# Side-chain replacements in a nanobody against a bacterial GNAT family acetyltransferase

Target, a bacterial GNAT family acetyltransferase: MFPVIRIAIESDFDGILDLQSRNLYSKLSISELENGFVMTPFTPDLLMKLLLQSGVFVAEDAGHIVGYLLAGDWEFFSQWEIFELMISRLPNLKFEDREITLDRSFQYGPICIDRASRGSGIFPQLFDLMRSSFAPKFPVGVTFINKLNSRSFAAHTRKLDLKVVDEFEFNGNSFYTLAFLTAN

Starting nanobody, numbered sequentially along the chain: DVQLVESGGGLVQAGGSLRLSCAASGFTFSDYHMYWGRQAPGKGREWVSGINQDGSDTAYASSVKGRFTISRDNAKNTLYLQMNNLKPEDTALYYCVKPYPYTGGKGYPNYWLFYWGQGTQVTVSS

Modelled complex:
């Protein structure tokens, strides 16, 4: 079975929200949490704001959403304090001889893949669709990963070749900031 | 204000035992998964063990499984870690850890944020 990787439409929201709810940290066993989880769920209103900038991507298998990836501009993400901190740090960062600025970069994340569909190639396919979709406007994408999340770090640095461009602290937590080029 | 106050650390010889406690306040303790984490000298922080809201589900890092036991007493708002057969590589600052899914009404979706206590030092001599 080959999942379809595509830009989302509003009718996908129920499937996205269902997958999100099944991966809430409070719904998973303690041992399952190391494989990834949702801590604070996105709401339908937040999904709509991202959809309007073409920042919602889905993997669909036989009519079911089995993965999603969210991305958007810094204006959308600046409503949260951690992103205000990241924005304040951007002027000090460079990547591949490019400045990381608000108008030339965007934030990638979160990504959620149904547990049964992990390891099937959906992760890099969702990432590549997002990257190509944002390339016309944004030469650089940015994400961040808690240093405790070693599986996500390995997946992003080893499978997708993202590069560490910063490290920062927020509310007693330590993060890597990762960057990637949207062009091949 | 969330507070996590660890106690029970100290100096112990290899093969010995310690029991750590974490007094929690400023939130409804029984609503949250709780964790122990640690940081060895010169290393990053790492997970040690976790426990769900009612204590029916637990997990352990492979390095401590079979030697450490996490538990909680929701009536006392207290998290515990029983550490047996301690090894020099268990030497670390041990932290009580709470999930931090919301920040002042501006929730933080889908990212790993945790509140860490001040820590209690465990030193295991050979």
């Amino acid at each position: 079975m080959f999942p379809v990787i595509r830009i989302a439409i509003e009718s996908d929201f129920d499937g996205i929200l269902d997958l999100q709810s099944r991966n809430l940290y409070s719904k998973l066993s303690i041992s399952e949490l190391e494989n990834g989880f949702v801590m604070t769920p996105f709401t339908p209103d937040l999904l709509m704001k991202l959809l309007l900038q073409s920042g919602v991507f889905v993997a669909e298998d036989a009519g079911h959403i089995v993965g999603y990836l969210l991305a958007g501009d810094w204006e959308f993400f600046s409503q949260w304090e951690i992103f205000e901190l990241m924005i304040s740090r951007l002027p000090n960062l460079k990547f591949e001889d490019r400045e990381i600025t608000l108008d030339r970069s965007f934030q990638y994340g979160p990504i959620c893949i149904d547990r049964a569909s992990r390891g099937s190639g959906i992760f890099p396919q969702l990432f590549d669709l997002m990257r190509s979709s944002f390339a016309p406007k944004f030469p650089v994408g940015v994400t961040f990963i808690n240093k405790l999340n070693s599986r996500s770090f390995a997946a992003h640095t080893r499978k997708l070749d993202l590069k560490v461009v910063d490290e920062f602290e927020f509310n007693g937590n330590s993060f890597y900031t990762l960057a990637f080029l949207t062009a091949n | 204000d969330v507070q996590l106050v660890e106690s029970g650390g100290g100096l112990v010889q290899a093969g010995g035992s310690l029991r750590l406690s974490c007094a929690a306040s400023g939130f409804t303790f029984s609503d949250y998964h709780m964790y122990w984490g640690r940081q060895a000298p010169g290393k990053g922080r790492e997970w040690v063990s976790g426990i769900n809201q009612d204590g029916s589900d637990t997990a352990y890092a492979s390095s401590v499984k079979g030697r450490f036991t996490i538990s909680r007493d929701n009536a006392k708002n207290t998290l515990y870690l029983q550490m047996n057969n301690l090894k020099p590589e268990d030497t670390a600052l041990y932290y009580c850890v709470k999930p931090y899914p919301y920040t002042g009404g501006k929730g933080y979706p889908n990212y790993w944020l945790f509140y860490w206590g001040q820590g209690t030092q465990v030193t295991v001599s050979s």

All structures and effects on binding are estimates from a prediction model, not measurements.

1. The first variant carried I51Y+D57V in CDR2 of the starting design, the initial template. Ile51 had grazed target Ile30, while Asp57 had packed against target Ser29 and Ile30 and hydrogen-bonded to the Ile30 backbone. Predicted binding was greatly reduced, and the model could not place the nanobody reliably. Valine cannot form that side-chain bond and tyrosine may have crowded the loop, but the effects were not separated.

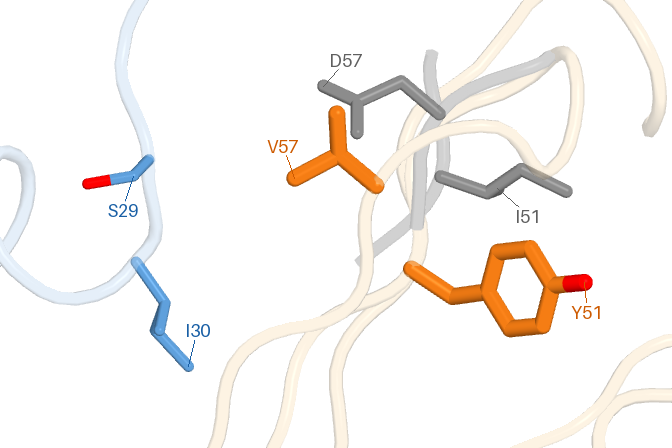
I51Y+D57V near target Ser29 and Ile30, with old side chains in gray, new ones in orange and target residues in blue. Only one of the repeated predictions is pictured each time, with dashes for its possible hydrogen bonds; some don't hold up in repeat predictions, and the text doesn't count them.

2. Y32V replaced a CDR1 tyrosine that lay at the edge of target Tyr25. Predicted binding was essentially unchanged, and the template was kept. Val32 made no consistent contact with the target, suggesting that the ring had contributed little.

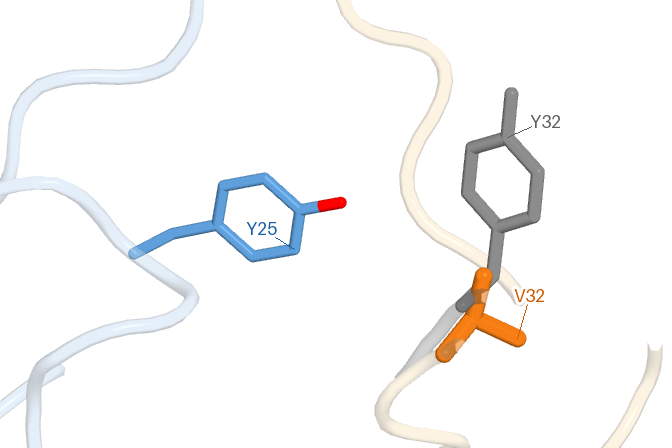
Y32V beside target Tyr25.

3. G105P altered a CDR3 glycine that had no persistent contact with the target. The modelled interaction got stronger, and this variant became the template. Pro105 formed a main-chain hydrogen bond with the backbone of target Glu81. Proline restricts backbone rotation and may have held the loop in a shape suited to this pairing.

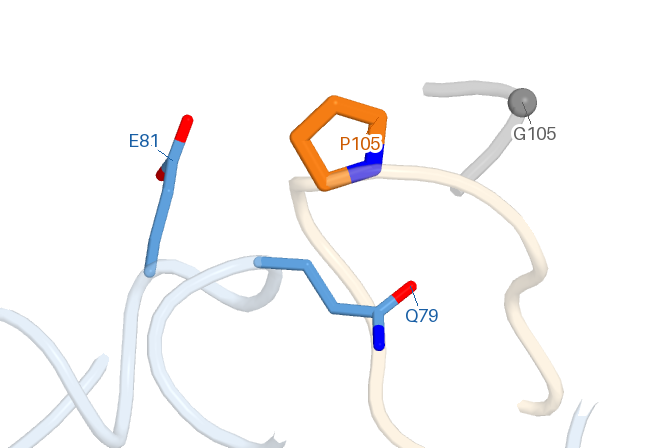
G105P near target Gln79 and Glu81, with the old binder laid onto the new pose.

4. N110H+Y111A changed neighboring CDR3 residues. Asn110 had packed against target Val38, Phe42 and Pro110 and bonded backbone to backbone with target Thr40; Tyr111 had rested on target Phe144. Computed binding went up, and both replacements were carried forward. His110 kept the asparagine's contacts and also reached target Tyr68, with both packing and a hydrogen bond, while Ala111 only brushed target Met39. A polar ring plausibly suited this partly aromatic pocket, although neither replacement was tested alone.

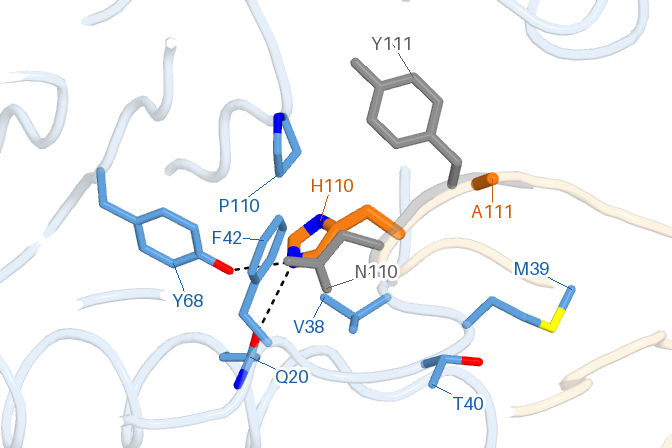
N110H+Y111A among target Gln20, Val38, Met39, Thr40, Phe42, Tyr68 and Pro110.

5. P109E replaced the CDR3 proline that sat against target Pro41, Phe42 and Trp80. This variant was predicted to bind much worse and was discarded. The nanobody shifted, with Glu109 lying against target Val38 and Pro110, and binder Tyr35 lost its packing on target Leu33. A flexible, charged side chain was probably a poor substitute for a compact ring on this hydrophobic patch.

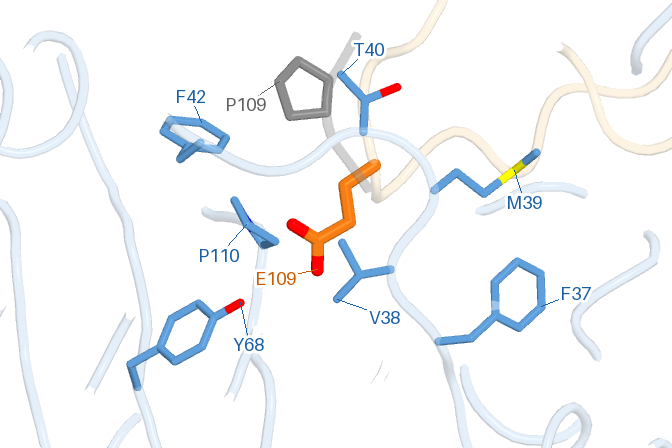
P109E with target Phe37, Val38, Met39, Thr40, Phe42, Tyr68 and Pro110.

6. W112I+L113R came next, also in CDR3. Trp112 had packed on target Gly36, Phe37, Asn146 and Asn149, with its backbone bonded to Asn146; Leu113 had contacted target Phe170, Asn173 and Phe175. Computed binding fell sharply, no dependable pose emerged, and the template was retained. Either removing the broad indole surface or placing a charge beside the phenylalanines could have been responsible.

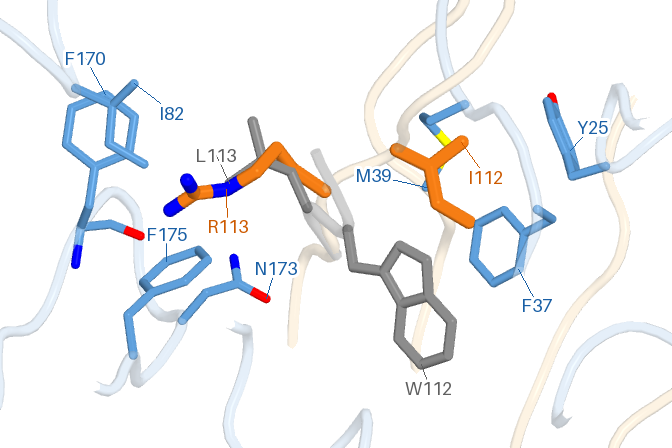
W112I+L113R laid onto the earlier design's pose, with target Phe37, Met39, Phe170, Asn173 and Phe175.

7. Y35W enlarged the CDR1 aromatic residue that packed on target Leu33. The replacement was predicted to strengthen binding and entered the template. Trp35 still met Leu33, and the gains appeared elsewhere: binder His33 bonded to the backbone of target Tyr25, while binder Trp112 bonded to the backbone of target Phe37 and binder Phe114 packed on that residue. The larger ring may have helped seat the surrounding loops.

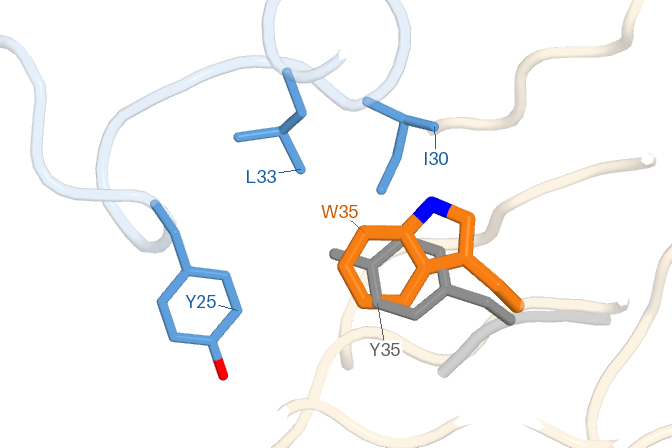
Y35W near target Tyr25, Ile30 and Leu33.

8. A59G+Y102L combined replacements in CDR2 and CDR3. Ala59 had packed on target Ile30 and Ser31, and Tyr102 on target Asn171. Predicted binding improved, and the pair joined the template. Both new residues touched the target only lightly, and binder His33 lost its bond to target Tyr25, but binder Lys106 gained a salt bridge to target Glu81. Smaller side chains may have let the loops settle differently; the contacts did not reveal which replacement mattered.

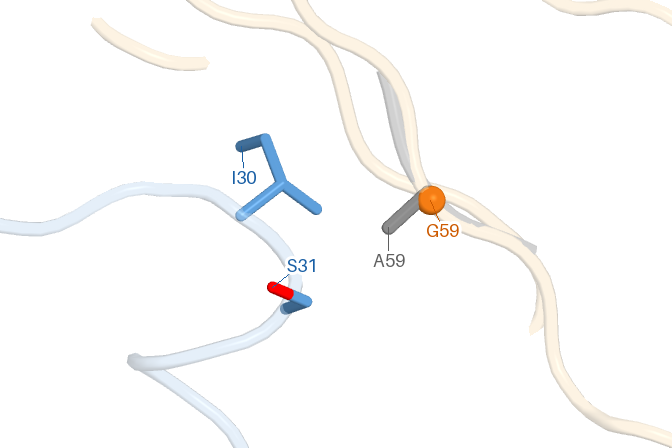
A59G beside target Ile30 and Ser31.

9. G107E+F114Y altered two CDR3 sites. Gly107 had skimmed target Trp80, whereas Phe114 had packed on target Phe37, Met39 and Leu148 and made a backbone hydrogen bond to target Asn173. The modelled interaction became much weaker, so neither replacement was kept. Glu107 bonded through its backbone to Trp80, but Tyr114 no longer packed on Met39, and binder Pro105 and Lys106 lost their respective hydrogen bond and salt bridge to target Glu81. A side chain at 107 may have distorted the loop, though the added hydroxyl at 114 could also have contributed.

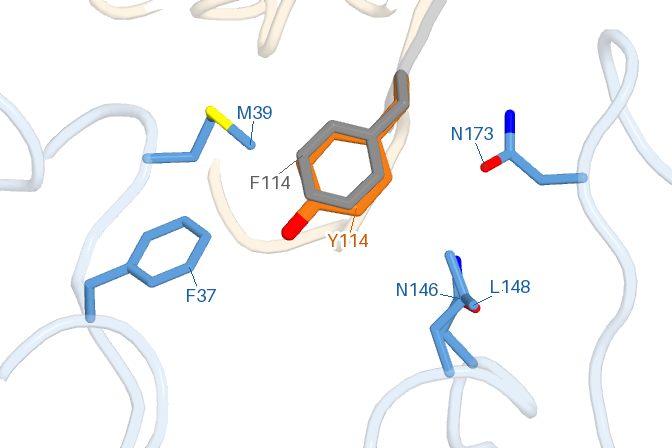
F114Y among target Phe37, Met39, Asn146, Leu148 and Asn173.

10. Y32I+T58D replaced CDR1 and CDR2 residues in marginal contact with target Tyr25 and Ile30, respectively. Computed binding stayed about level, and the template did not change. Ile32 had no lasting target contact, and Asp58 remained at the fringe of Ile30. Both positions appeared peripheral, in agreement with Y32V.

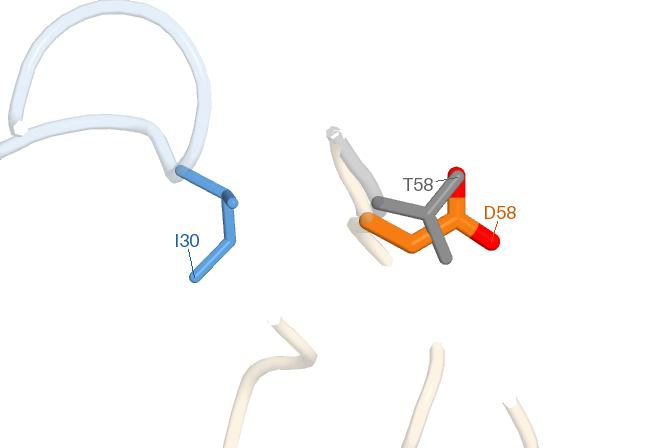
T58D beside target Ile30.

11. L113V shortened the CDR3 leucine that packed on target Asn173 and Phe175. The variant was predicted to bind worse and was not adopted. Val113 made only glancing contact with target Met39, Asn171 and Asn173, and binder Lys106 lost its links to target Glu81 and Asn171. Valine was probably too short to reach Phe175.

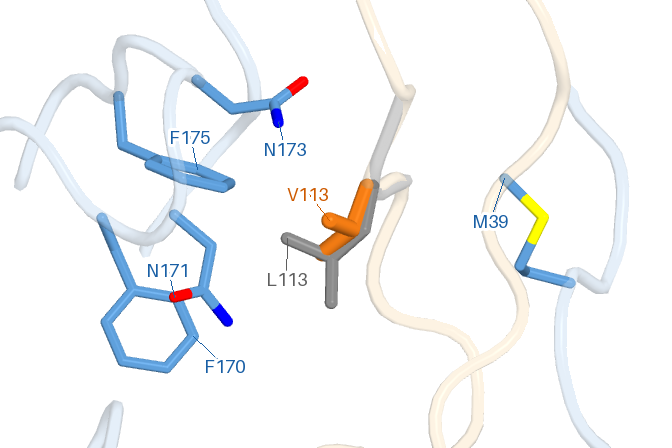
L113V near target Met39, Phe170, Asn171, Asn173 and Phe175.

12. H33N+P109F spanned CDR1 and CDR3. Binder His33 had packed on target Ser26 and Ile30, and binder Pro109 on target Pro41, Phe42 and Trp80. The pair was predicted to weaken binding greatly and was dropped. Asn33 lay against target Tyr25, and Phe109 spread over a wider surface that included target Phe77, Phe83 and Phe144. However, binder Pro99 and Pro101 left target Met39, and binder Pro105 lost its bond to target Glu81. Together with P109E, this suggested that proline's shape mattered more than added hydrophobic contact, although H33N may have shared responsibility.

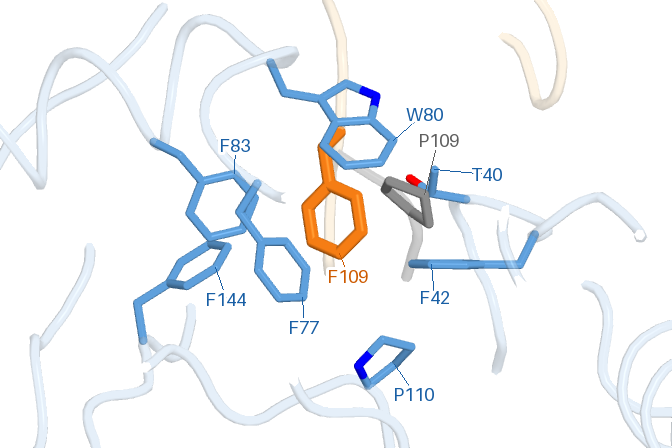
P109F with target Thr40, Phe42, Phe77, Trp80, Phe83 and Phe144, the old binder laid onto the new pose.

13. G107W introduced a bulky ring at the CDR3 glycine bordering target Trp80. Computed binding went down steeply, leaving the template in place. Trp107 made a backbone hydrogen bond to Trp80, but binder Pro101 lost target Met39, and binder Pro105 and Lys106 lost their bonds to target Glu81. The same losses had accompanied glutamate at 107, suggesting that the loop needed glycine's small size or backbone freedom.

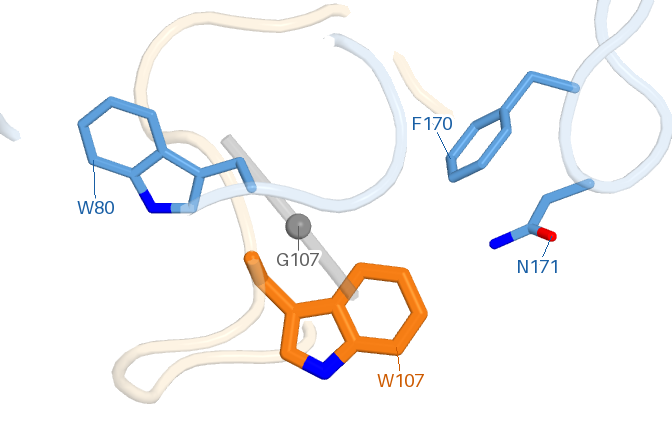
G107W near target Trp80, Phe170 and Asn171.

14. H110A+A111K returned to the middle of CDR3. In the template, His110 hydrogen-bonded to target Gln20 and Tyr68 and packed on target Val38, Phe42, Tyr68 and Pro110, while Ala111 packed on target Phe144. Predicted binding was markedly reduced, and the variant was set aside. Ala110 kept the main-chain bond to target Thr40 but no longer reached Gln20, Val38 or Tyr68. Lys111 bonded to the Phe144 backbone, and the salt bridge from binder Lys106 to target Glu81 disappeared. The emptied histidine pocket was a likely cause, but crowding by the lysine could not be excluded.

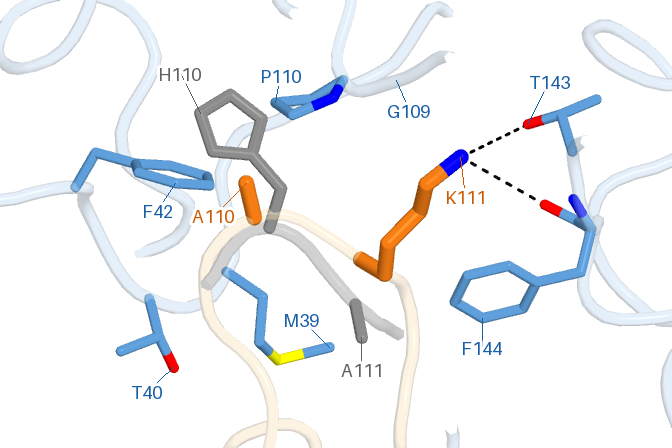
H110A+A111K among target Met39, Thr40, Phe42, Gly109, Pro110, Thr143 and Phe144.

15. L102F+P105K changed CDR3 residues Leu102, which brushed target Thr40 and Asn171, and Pro105, which paired with the backbone of target Glu81. The modelled interaction got weaker, and the template was retained. The new residues kept those contacts, but binder Pro101 lost target Met39 and binder Lys106 lost its backbone bond to target Asn171. Loss of proline's rigidity would fit the G105P result, although the return of an aromatic ring at 102 was another possible cause.

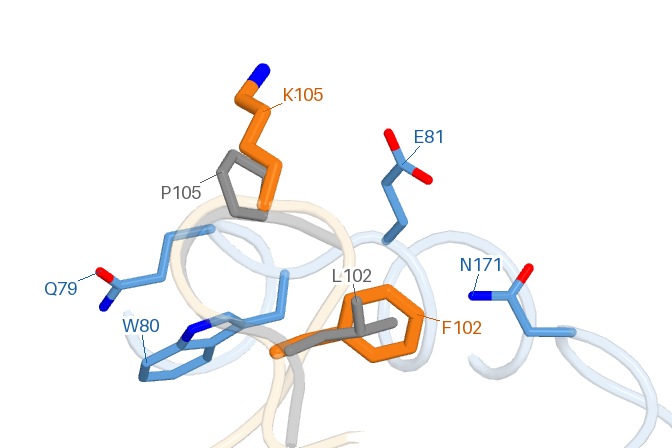
L102F+P105K near target Gln79, Trp80, Glu81 and Asn171.

16. I51V trimmed the CDR2 isoleucine at the margin of target Ile30. Predicted binding showed no clear change, and the replacement was not carried forward. Val51 made the same light contact, and binder His33 regained its bond to the backbone of target Tyr25 without evident benefit. The position apparently tolerated a similar branched side chain.

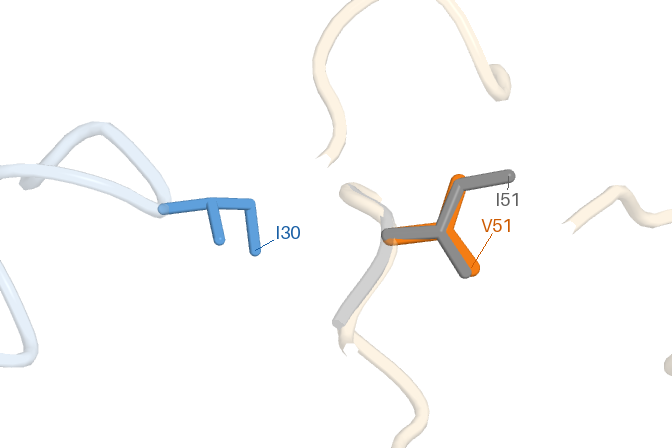
I51V beside target Ile30.

The best design was variant 8, which carried Y35W+A59G+Y102L+G105P+N110H+Y111A. It had a confidently modelled interface and was predicted to bind far better than the starting nanobody.

Final sequence: DVQLVESGGGLVQAGGSLRLSCAASGFTFSDYHMWWGRQAPGKGREWVSGINQDGSDTGYASSVKGRFTISRDNAKNTLYLQMNNLKPEDTALYYCVKPYPLTGPKGYPHAWLFYWGQGTQVTVSS

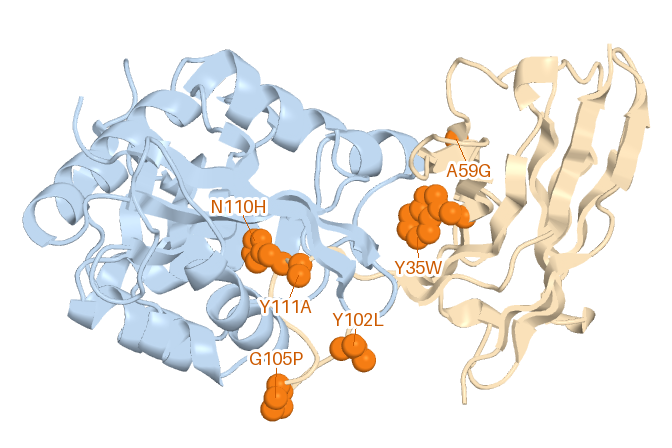
The final complex, with the target in pale blue, the binder in pale orange and side chains that differ from the start as orange spheres.

Overall, the predictions favored an interface carried by CDR3. Binder Tyr108 and the compact Pro109 covered the aromatic patch around target Phe42 and Trp80, and the polar ring of His110 bonded to target Gln20 and Tyr68. Beside it, a small Ala111 met target Phe144. Large hydrophobic residues followed, with Trp112 and Phe114 on target Phe37 and Leu113 long enough to reach target Phe175. Binder Pro105 and Gly107 appeared to shape the loop so that it paired with target Glu81, where Lys106 supplied a complementary charge. Outside CDR3, the favored design placed Trp35 on target Leu33 and kept Asp57 bonded to the backbone of target Ile30, while binder positions 32, 51 and 58 offered no gain from the replacements tried.

The predictions argued against adding a side chain at binder position 107, replacing Pro109 or shortening Leu113. On evidence from paired replacements only, they also disfavored shrinking His110 or Trp112 and placing long, positively charged residues at 111 or 113. New local contacts did not raise predicted binding when the CDR3 contacts with target Met39 and Glu81 were disrupted.